# Mutating a nanobody against a ribbon-helix-helix protein

The target is a bacterial protein containing a ribbon-helix-helix domain. Its site is a mostly helical surface that mixes hydrophobic and charged side chains.

Target sequence: MLTTTRFLPPEAVMCDIYASTDPSLYQSVARSVRIGGVVTSIKVERHFWQILEDIAAEGGLSLPQFLTQLHDEVIERRGEIGNFASLLRVVCATYLNRQLKP

Starting nanobody: QVQLVESGGGSVQAGGSLRLSCAASGSTSSISLYGWFRQAPGKEREGVAALNLLLGWTYYADSVKGRFTVSLDNAKNTVYLQMNSLKPEDTALYYCAAGPIALRGPLRPSKYDYWGQGTQVTVSA

Predicted structure:
């Protein structure tokens, strides 16, 4: 993904923006969530946890409630959970993409 | 504030097809759920179809499964309900609705904050 910003305003400014990204945002953070009586460990980057909090709040849910309901719905539709962390990252990306619409 | 305007209703013979449109305008970035509802005279409003924008999941009432399809055109901010193999019992005033994410009960009216004024669909025998 390097060099995708070649045609932006002063190249030095764009490189500085990417290089100055707060490292704590991509620090992996594990959280334990009780789902159906089973404690499940979920590990995603801190930035995604922040976005998931926003998504849950928009739906009037606590983060644990949102995660539990999402997990249960995935099981109902697909019969298994699969890579839940990866699903959560995709949910966050979709959410952010919707926020960018005019 | 989100405003929803339905169109595409009309009269059709049984077995026919119609496509309803719902144009969304205003602060649509906060919307994660679109739904279609219908109400026949003397009956309660019922959920027909819903679309979860975060996961792309669709939901249908049992009475319309296999005949109706909900979809979204992101570029136009327009939700569609394709209705095939229409039956006289599908006759109703159809409403578009929008709300925040709801993973359980997306066919329940209480999950929706914004509503259109409705478009009439009449299916004759």
């Amino acid at each position: 993904m390097l060099t995708t910003t070649r045609f932006l305003p002063p190249e030095a400014v764009m490189c500085d923006i990417y290089a100055s990204t707060d490292p704590s945002l991509y620090q992996s953070v594990a959280r334990s969530v009780r789902i159906g009586g089973v404690v499940t460990s979920i590990k995603v980057e801190r930035h995604f946890w922040q976005i998931l909090e926003d998504i849950a709040a928009e739906g009037g849910l606590s983060l644990p409630q949102f995660l539990t309901q999402l997990h249960d719905e995935v099981i109902e539709r697909r019969g298994e959970i699969g890579n839940f962390a990866s699903l959560l990252r995709v949910v966050c990306a979709t959410y952010l993409n919707r926020q960018l619409k005019p | 504030q989100v405003q929803l305007v339905e169109s595409g209703g009309g009269s059709v013979q049984a077995g026919g097809s119609l496509r309803l449109s719902c144009a969304a305008s205003g602060s649509t970035s906060s919307i994660s759920l679109y739904g279609w509802f219908r109400q026949a005279p003397g009956k309660e409003r019922e959920g027909v179809a819903a679309l979860n924008l975060l996961l792309g999941w669709t939901y249908y009432a049992d009475s319309v499964k296999g005949r109706f399809t909900v979809s979204l055109d992101n570029a136009k901010n327009t939700v569609y309900l394709q209705m095939n193999s229409l039956k006289p019992e599908d006759t109703a005033l159809y409403y578009c609705a929008a709300g925040p994410i709801a993973l359980r009960g997306p066919l329940r009216p209480s999950k929706y904050d914004y509503w259109g004024q409705g478009t009439q669909v009449t299916v004759s025998a």

All structures and binding outcomes here are computed predictions, with no experimental measurement behind them. Numbering runs sequentially along each chain, not by an antibody scheme. Each mutant is made from and compared with the working design, the best so far. Mutations are always in the binder, mainly a matter of its loops CDR1, CDR2 and CDR3.

## 1. Y59->G and R104->Y

Binder Y59 in CDR2 lies against target R77, while R104 in CDR3 touches target Q69 and forms a salt bridge with D72. What happens with glycine and tyrosine in their places?

The pair is computed to be strongly unfavorable, and no reliable complex emerges. Losing the ring, the positive charge or both could be responsible.

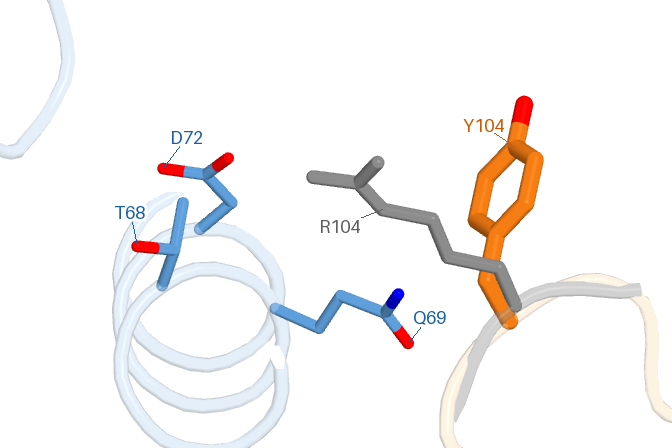
R104->Y overlaid on the earlier pose near target T68, Q69 and D72, with the old side chain gray, the new one orange and target residues blue. Here and below, any dashes link polar atoms that lie close in one sampled model; the text goes by what most predictions agree on, which may be fewer bonds.

## 2. S29->R

Binder S29 in CDR1 makes a backbone hydrogen bond to target Q99. How does a long, charged arginine fare here?

The predicted effect is strongly positive, and this mutant becomes the working design. R29 keeps the bond and also rests against Q99. The added surface may help, though so modest a change in contacts hardly explains the size of the gain.

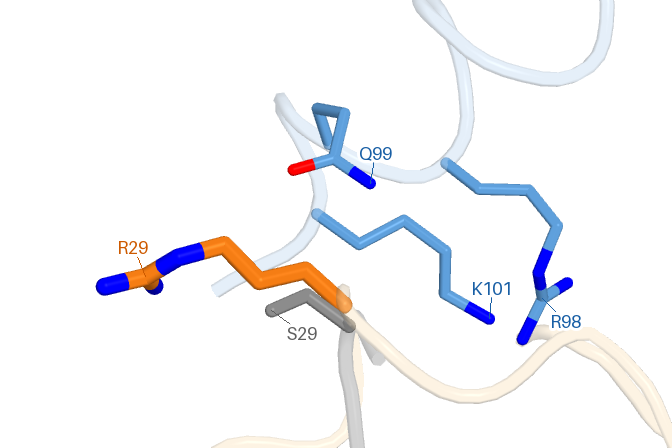
S29->R beside target R98, Q99 and K101.

## 3. Y59->R and R104->E

Binder Y59 rests on target R77, and R104 pairs with target D72. What if both positions take new charges?

This is predicted to be highly deleterious, leaving the binder's placement uncertain. Each new side chain would face a like charge, so repulsion is plausible at either position.

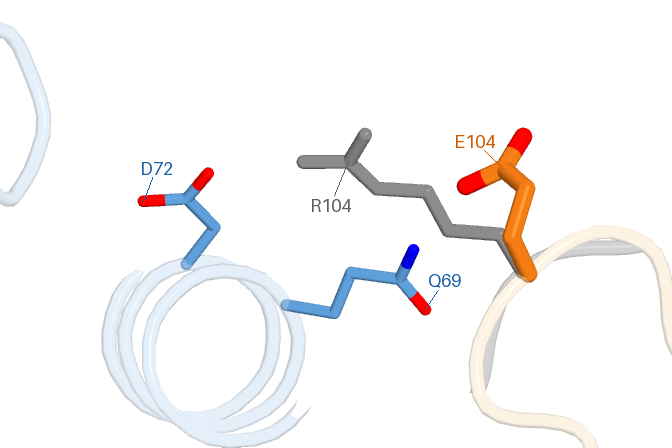
R104->E overlaid on the earlier pose, with target Q69 and D72.

## 4. W57->Y, S110->E and D113->N

Binder W57 in CDR2 covers target L70, E73, V74 and R77, whereas S110 and D113 in CDR3 have no steady contact. What does a smaller ring do alongside these charge changes?

The combination is predicted to be neutral, so the working design stays. Y57 touches E73 and R77 but not the hydrophobic pair, and positions 110 and 113 remain out of contact. Binder L55 leaves target V91, and framework N77 loses its hydrogen bond to target K101. Binder Y59 shifts from R77 to hydrogen-bond with E73, perhaps offsetting the losses.

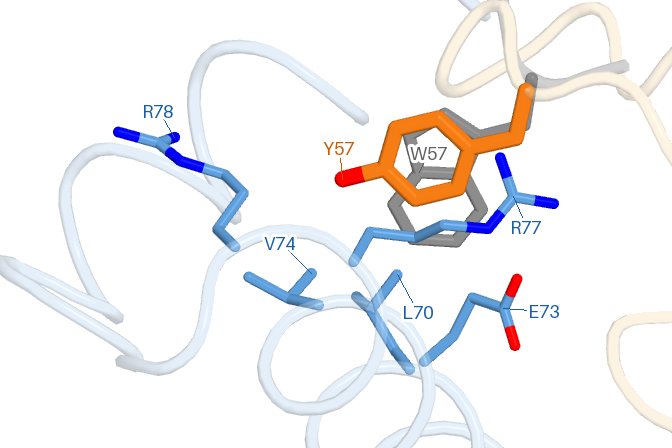
W57->Y among target L70, E73, V74, R77 and R78.

## 5. I31->D, L103->Y and R104->H

Binder I31 in CDR1 has a backbone hydrogen bond to target R98. In CDR3, L103 sits on target F66, Q69 and L70, next to the salt bridge from R104. How do an acid and two rings compare?

They are computed to be very unfavorable, with no dependable pose. Tyrosine may crowd the leucine's spot, and a mostly uncharged histidine would pair poorly with target D72, but no one mutation can be blamed.

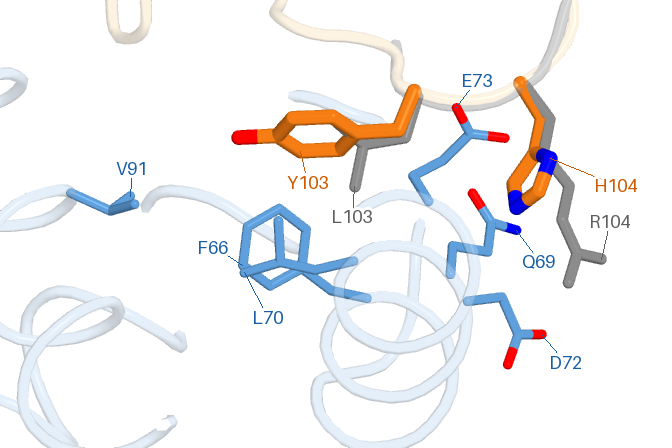
L103->Y and R104->H overlaid on the earlier pose, near target F66, Q69, L70 and D72.

## 6. Y59->I

Binder Y59 presents a flat ring to target R77. What is the effect of a branched aliphatic side chain?

The predicted effect is strongly negative. I59 only grazes R77, and other binder contacts disappear: L55 with target V91, W57 with L70, and N77 with K101. As the sole mutation, it suggests that tyrosine helps seat CDR2, possibly because an aromatic face suits arginine.

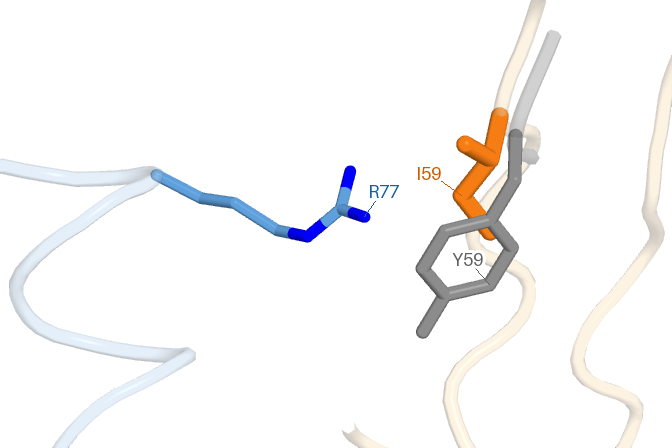
Y59->I next to target R77.

## 7. R29->E and L54->I

Binder R29 engages target Q99, and L54 in CDR2 nestles against target T94 and Y95. What follows from reversing one charge and moving one branch point?

The mutant is predicted to be severely deleterious, and its pose is unresolved. Glutamate removes the helpful arginine, while isoleucine may fit differently against the helix. Their effects cannot be separated.

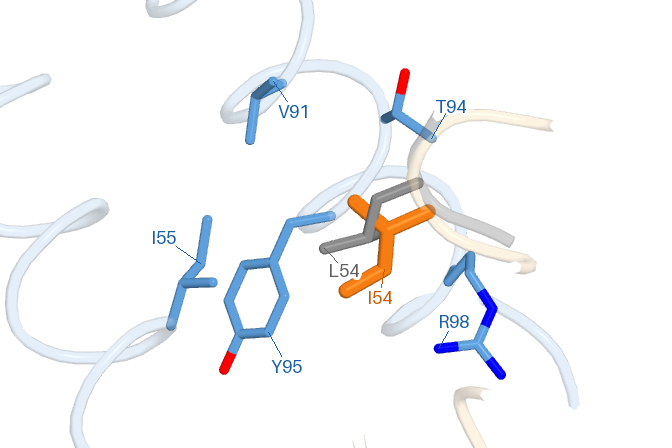
L54->I with target V91, T94, Y95 and R98.

## 8. L53->N, I101->T and R104->L

Binder L53 in CDR2 leans on target R98, I101 in CDR3 touches target F66, and R104 pairs with target D72. What if the first two turn polar and the third hydrophobic?

The exchange is computed to be highly unfavorable and yields no trustworthy complex. It probably sacrifices both nonpolar packing and charge pairing.

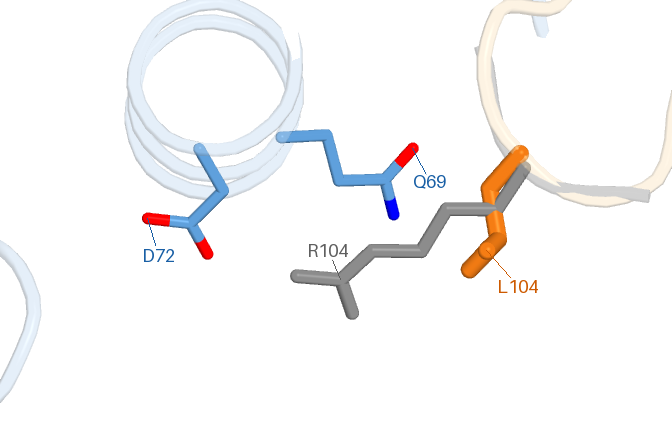
R104->L overlaid on the earlier pose, beside target Q69 and D72.

## 9. R29->T and S30->L

In CDR1, binder R29 contacts target Q99, and S30 just brushes target E58. How does the loop respond to threonine and leucine?

The predicted effect is sharply negative, with no settled binding arrangement. Loss of R29 is a reasonable suspect, although leucine near an acidic residue may contribute.

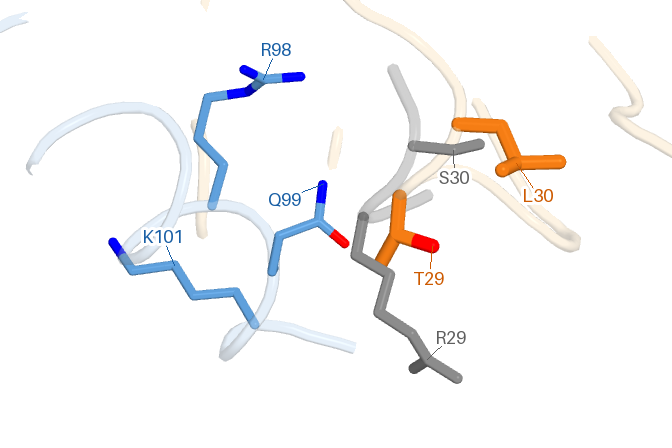
R29->T and S30->L near target R98, Q99 and K101.

## 10. I31->W and L55->M

Binder I31 bonds to target R98 through the backbone, and L55 in CDR2 touches target V91. What do a bulky ring and a flexible chain change?

Together they are predicted to be neutral and are not carried forward. W31 keeps the bond, which needs no particular side chain. M55 reaches target L70 and L87 instead of V91, apparently trading one hydrophobic contact for a comparable one.

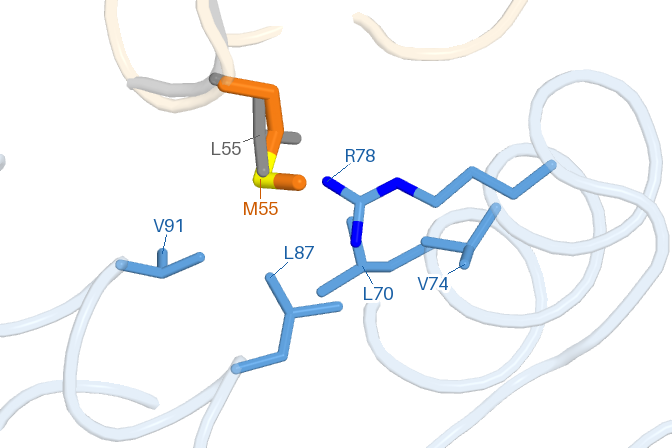
L55->M among target L70, V74, L87 and V91.

## 11. R29->S, W57->Y and T58->P

Binder R29 meets target Q99, W57 spans target L70, E73, V74 and R77, and T58 in CDR2 has a backbone hydrogen bond to R77. What comes of two smaller side chains and a proline?

The set is computed to be strongly unfavorable, and no convincing pose is found. Undoing the arginine gain while reshaping CDR2 may unsettle both loops at once.

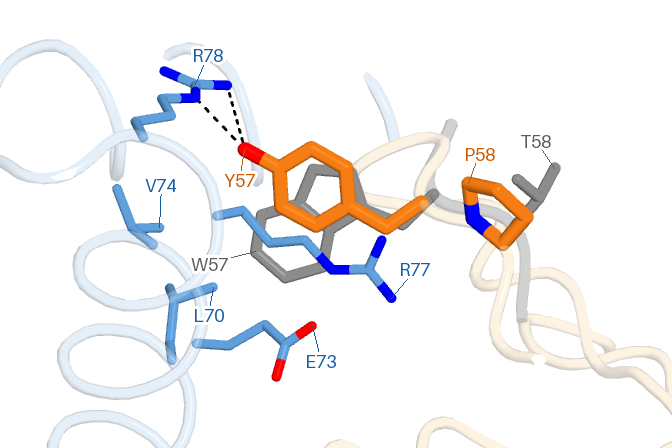
W57->Y and T58->P near target L70, E73, V74 and R77.

## 12. L54->F, L103->N and R104->F

Binder L54 touches target T94 and Y95, L103 covers target F66, Q69 and L70, and R104 pairs with target D72. How do two phenylalanines and an asparagine fare?

They are predicted to be highly deleterious, with the binder's position left in doubt. CDR3 loses a hydrophobic side chain and its partner for D72, and F54 might be too bulky, but these causes remain entangled.

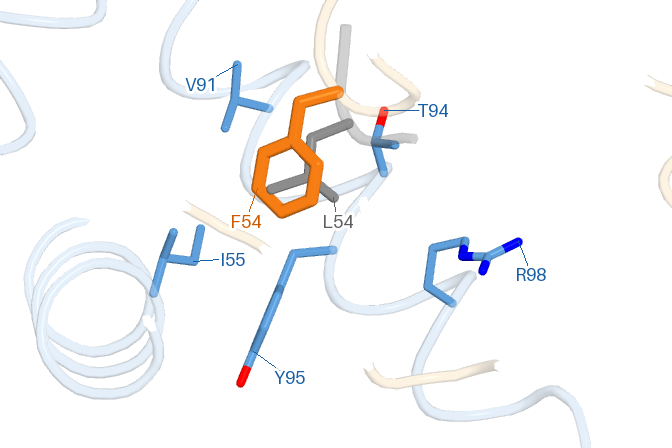
L54->F beside target V91, T94, Y95 and R98.

## 13. R29->S and W57->Y

Binder R29 lies on target Q99, and W57 on target L70, E73, V74 and R77. What do serine and tyrosine do with T58 left in place?

The predicted effect is negative. S29 still bonds to and touches Q99, so those contacts do not explain arginine's advantage. Y57 gives up L70 and V74, and binder Y59 gains a hydrogen bond to E73. Binder L54, L55 and N77 lose target T94, V91 and K101, respectively.

Since W57->Y was part of a neutral mutant, losing R29 is the likelier cause. The drop is milder than in mutant 11, suggesting that proline adds harm in this setting.

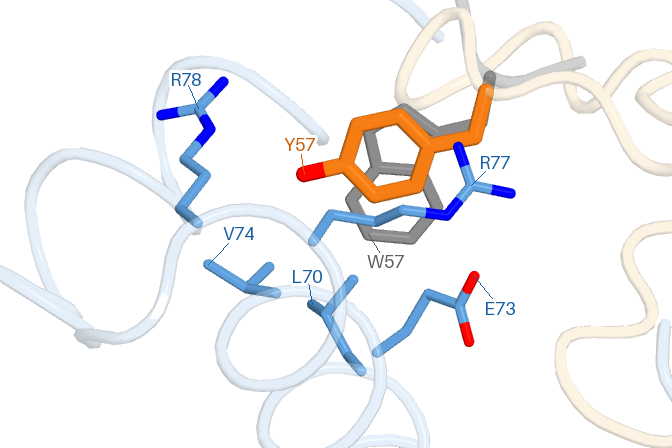
W57->Y with target L70, E73, V74, R77 and R78.

## 14. L53->D and Y59->L

Binder L53 and Y59 rest against target R98 and R77, respectively. How do aspartate and leucine suit these arginines?

The pair is computed to be very unfavorable, without a credible pose. Losing the ring at 59 could suffice, as with isoleucine, and any attraction between D53 and R98 does not appear to compensate.

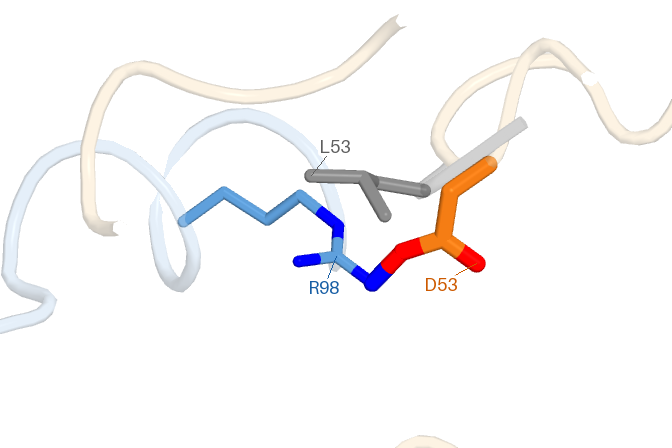
L53->D next to target R98.

## 15. R29->Y, Y59->R and I101->L

Binder R29 contacts target Q99, Y59 contacts target R77, and I101 contacts target F66. What if arginine and tyrosine trade places while isoleucine becomes leucine?

This is predicted to be severely deleterious, and the complex is poorly defined. Replacing R29 and Y59 probably matters most, so little can be concluded about L101.

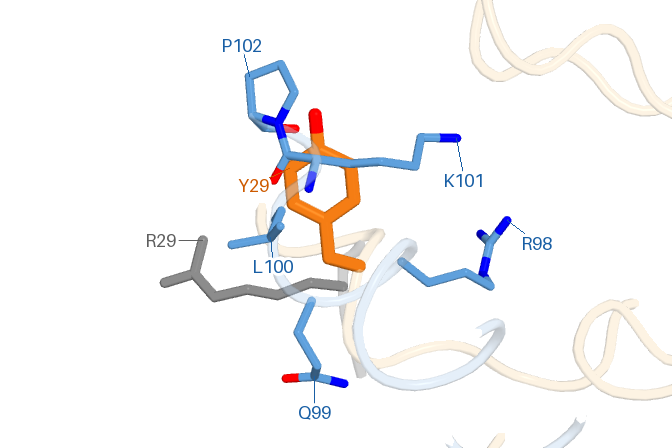
R29->Y overlaid on the earlier pose, near target R98, Q99, K101 and P102.

## 16. S32->Y and T58->P

Binder S32 in CDR1 has no steady contact, while T58 bonds to target R77 through the backbone. What do tyrosine and proline bring?

The predicted effect is positive, and both mutations enter the working design. Y32 lies against target Y95 and R98 and hydrogen-bonds to Q99, while P58 keeps the bond to R77. Binder T28 gains a backbone bond to target R98, Y59 bonds to E73, and L54 moves from T94 to F66. Binder R29 loses its bond to target Q99, and L55 leaves V91.

The new ring is the likely benefit, though it is not tested alone. Proline's effect seems to depend on the surrounding sequence.

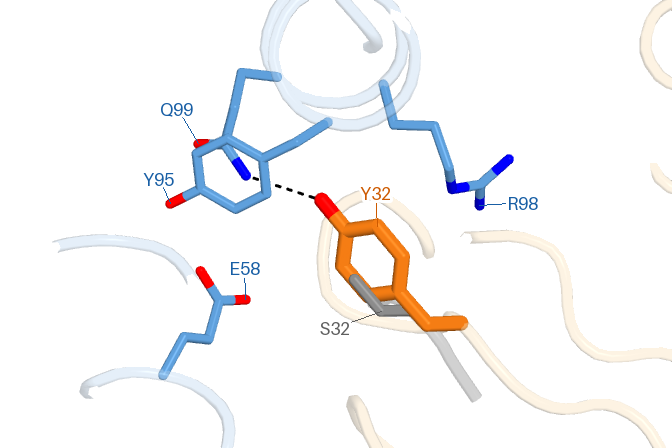
S32->Y among target E58, Y95, R98 and Q99.

## 17. T28->Y, S30->R and P58->I

In CDR1, binder T28 has a backbone bond to target R98, and S30 skims target E58. Binder P58 has a backbone bond to target R77. What happens when all three grow?

The mutant is predicted to be beneficial and becomes the working design. Y28 keeps its bond and settles on target K101 and P102. Both Y28 and binder R29 form backbone-to-backbone hydrogen bonds with P102, which R29 also touches. R30 still only skims E58, and I58 keeps the bond to R77.

Binder R104 regains its salt bridge with target D72, which had lapsed, while Y59 and N77 lose their bonds to target E73 and K101. A closer hold on the target's tail plausibly explains the gain, although no mutation is isolated.

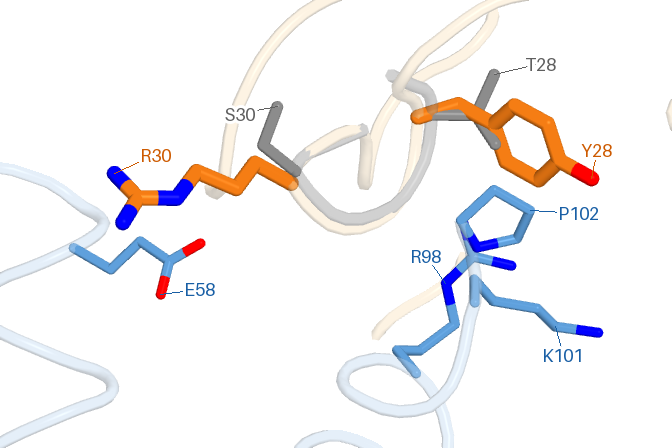
T28->Y and S30->R near target E58, R98, K101 and P102.

## 18. Y28->Q, R29->T and L103->R

Binder Y28 and R29 hold target K101 and P102, and L103 covers target F66, Q69 and L70. How do two polar side chains and an arginine compare?

They are computed to be strongly unfavorable, with no reliable pose. The mutations may loosen the hold on the tail while pushing a charge into a largely hydrophobic patch.

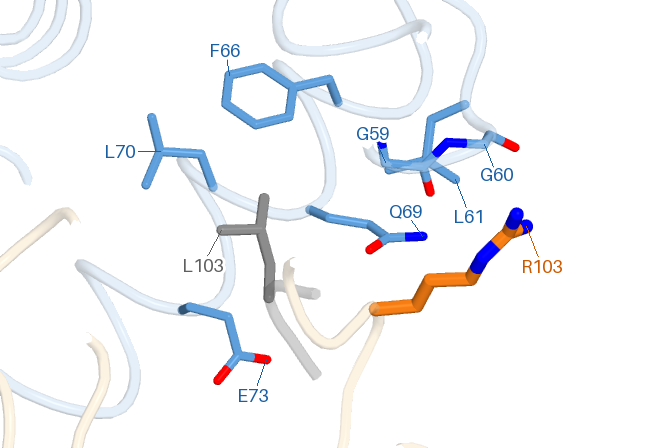
L103->R overlaid on the earlier pose, near target F66, Q69, L70 and E73.

## What this target wants

Mutant 17 is the best design overall. It carries T28->Y, S29->R, S30->R, S32->Y and T58->I relative to the start, and is predicted to bind far better, with a confidently modelled interface.

Final sequence: QVQLVESGGGSVQAGGSLRLSCAASGSYRRIYLYGWFRQAPGKEREGVAALNLLLGWIYYADSVKGRFTVSLDNAKNTVYLQMNSLKPEDTALYYCAAGPIALRGPLRPSKYDYWGQGTQVTVSA

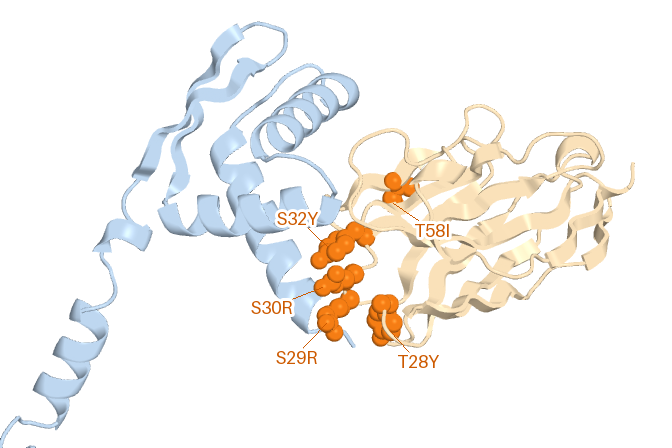
The final complex, with the target pale blue, the binder pale orange and side chains that differ from the start as orange spheres.

In CDR1, the predictions favor large side chains along the target's C-terminal end: Y28 and R29 on target K101 and P102, and Y32 on target Y95, R98 and Q99. Arginine at 29 is the only gain traced to a single mutation. Binder positions 31 and 58 make backbone bonds to target R98 and R77 and appear more permissive.

In CDR2, they favor hydrophobic side chains: L54 on target F66, V91 and Y95, L55 on L70, and an aromatic at 57 on E73, V74 and R77. Binder Y59 is worth keeping, since every mutant replacing it is predicted to be much worse, even though it has no steady contact in the final model.

In CDR3, they favor aliphatic side chains at 101, against target I55, E58, G59 and Y95, and at 103, against F66, Q69 and L70. Arginine at 104 complements target D72 and E73. The evidence for this loop comes only from combined mutations.

The predictions argue against removing R29, the ring at 59 or the positive charge at 104, and against putting polar or charged side chains on the hydrophobic patch around target F66 and L70.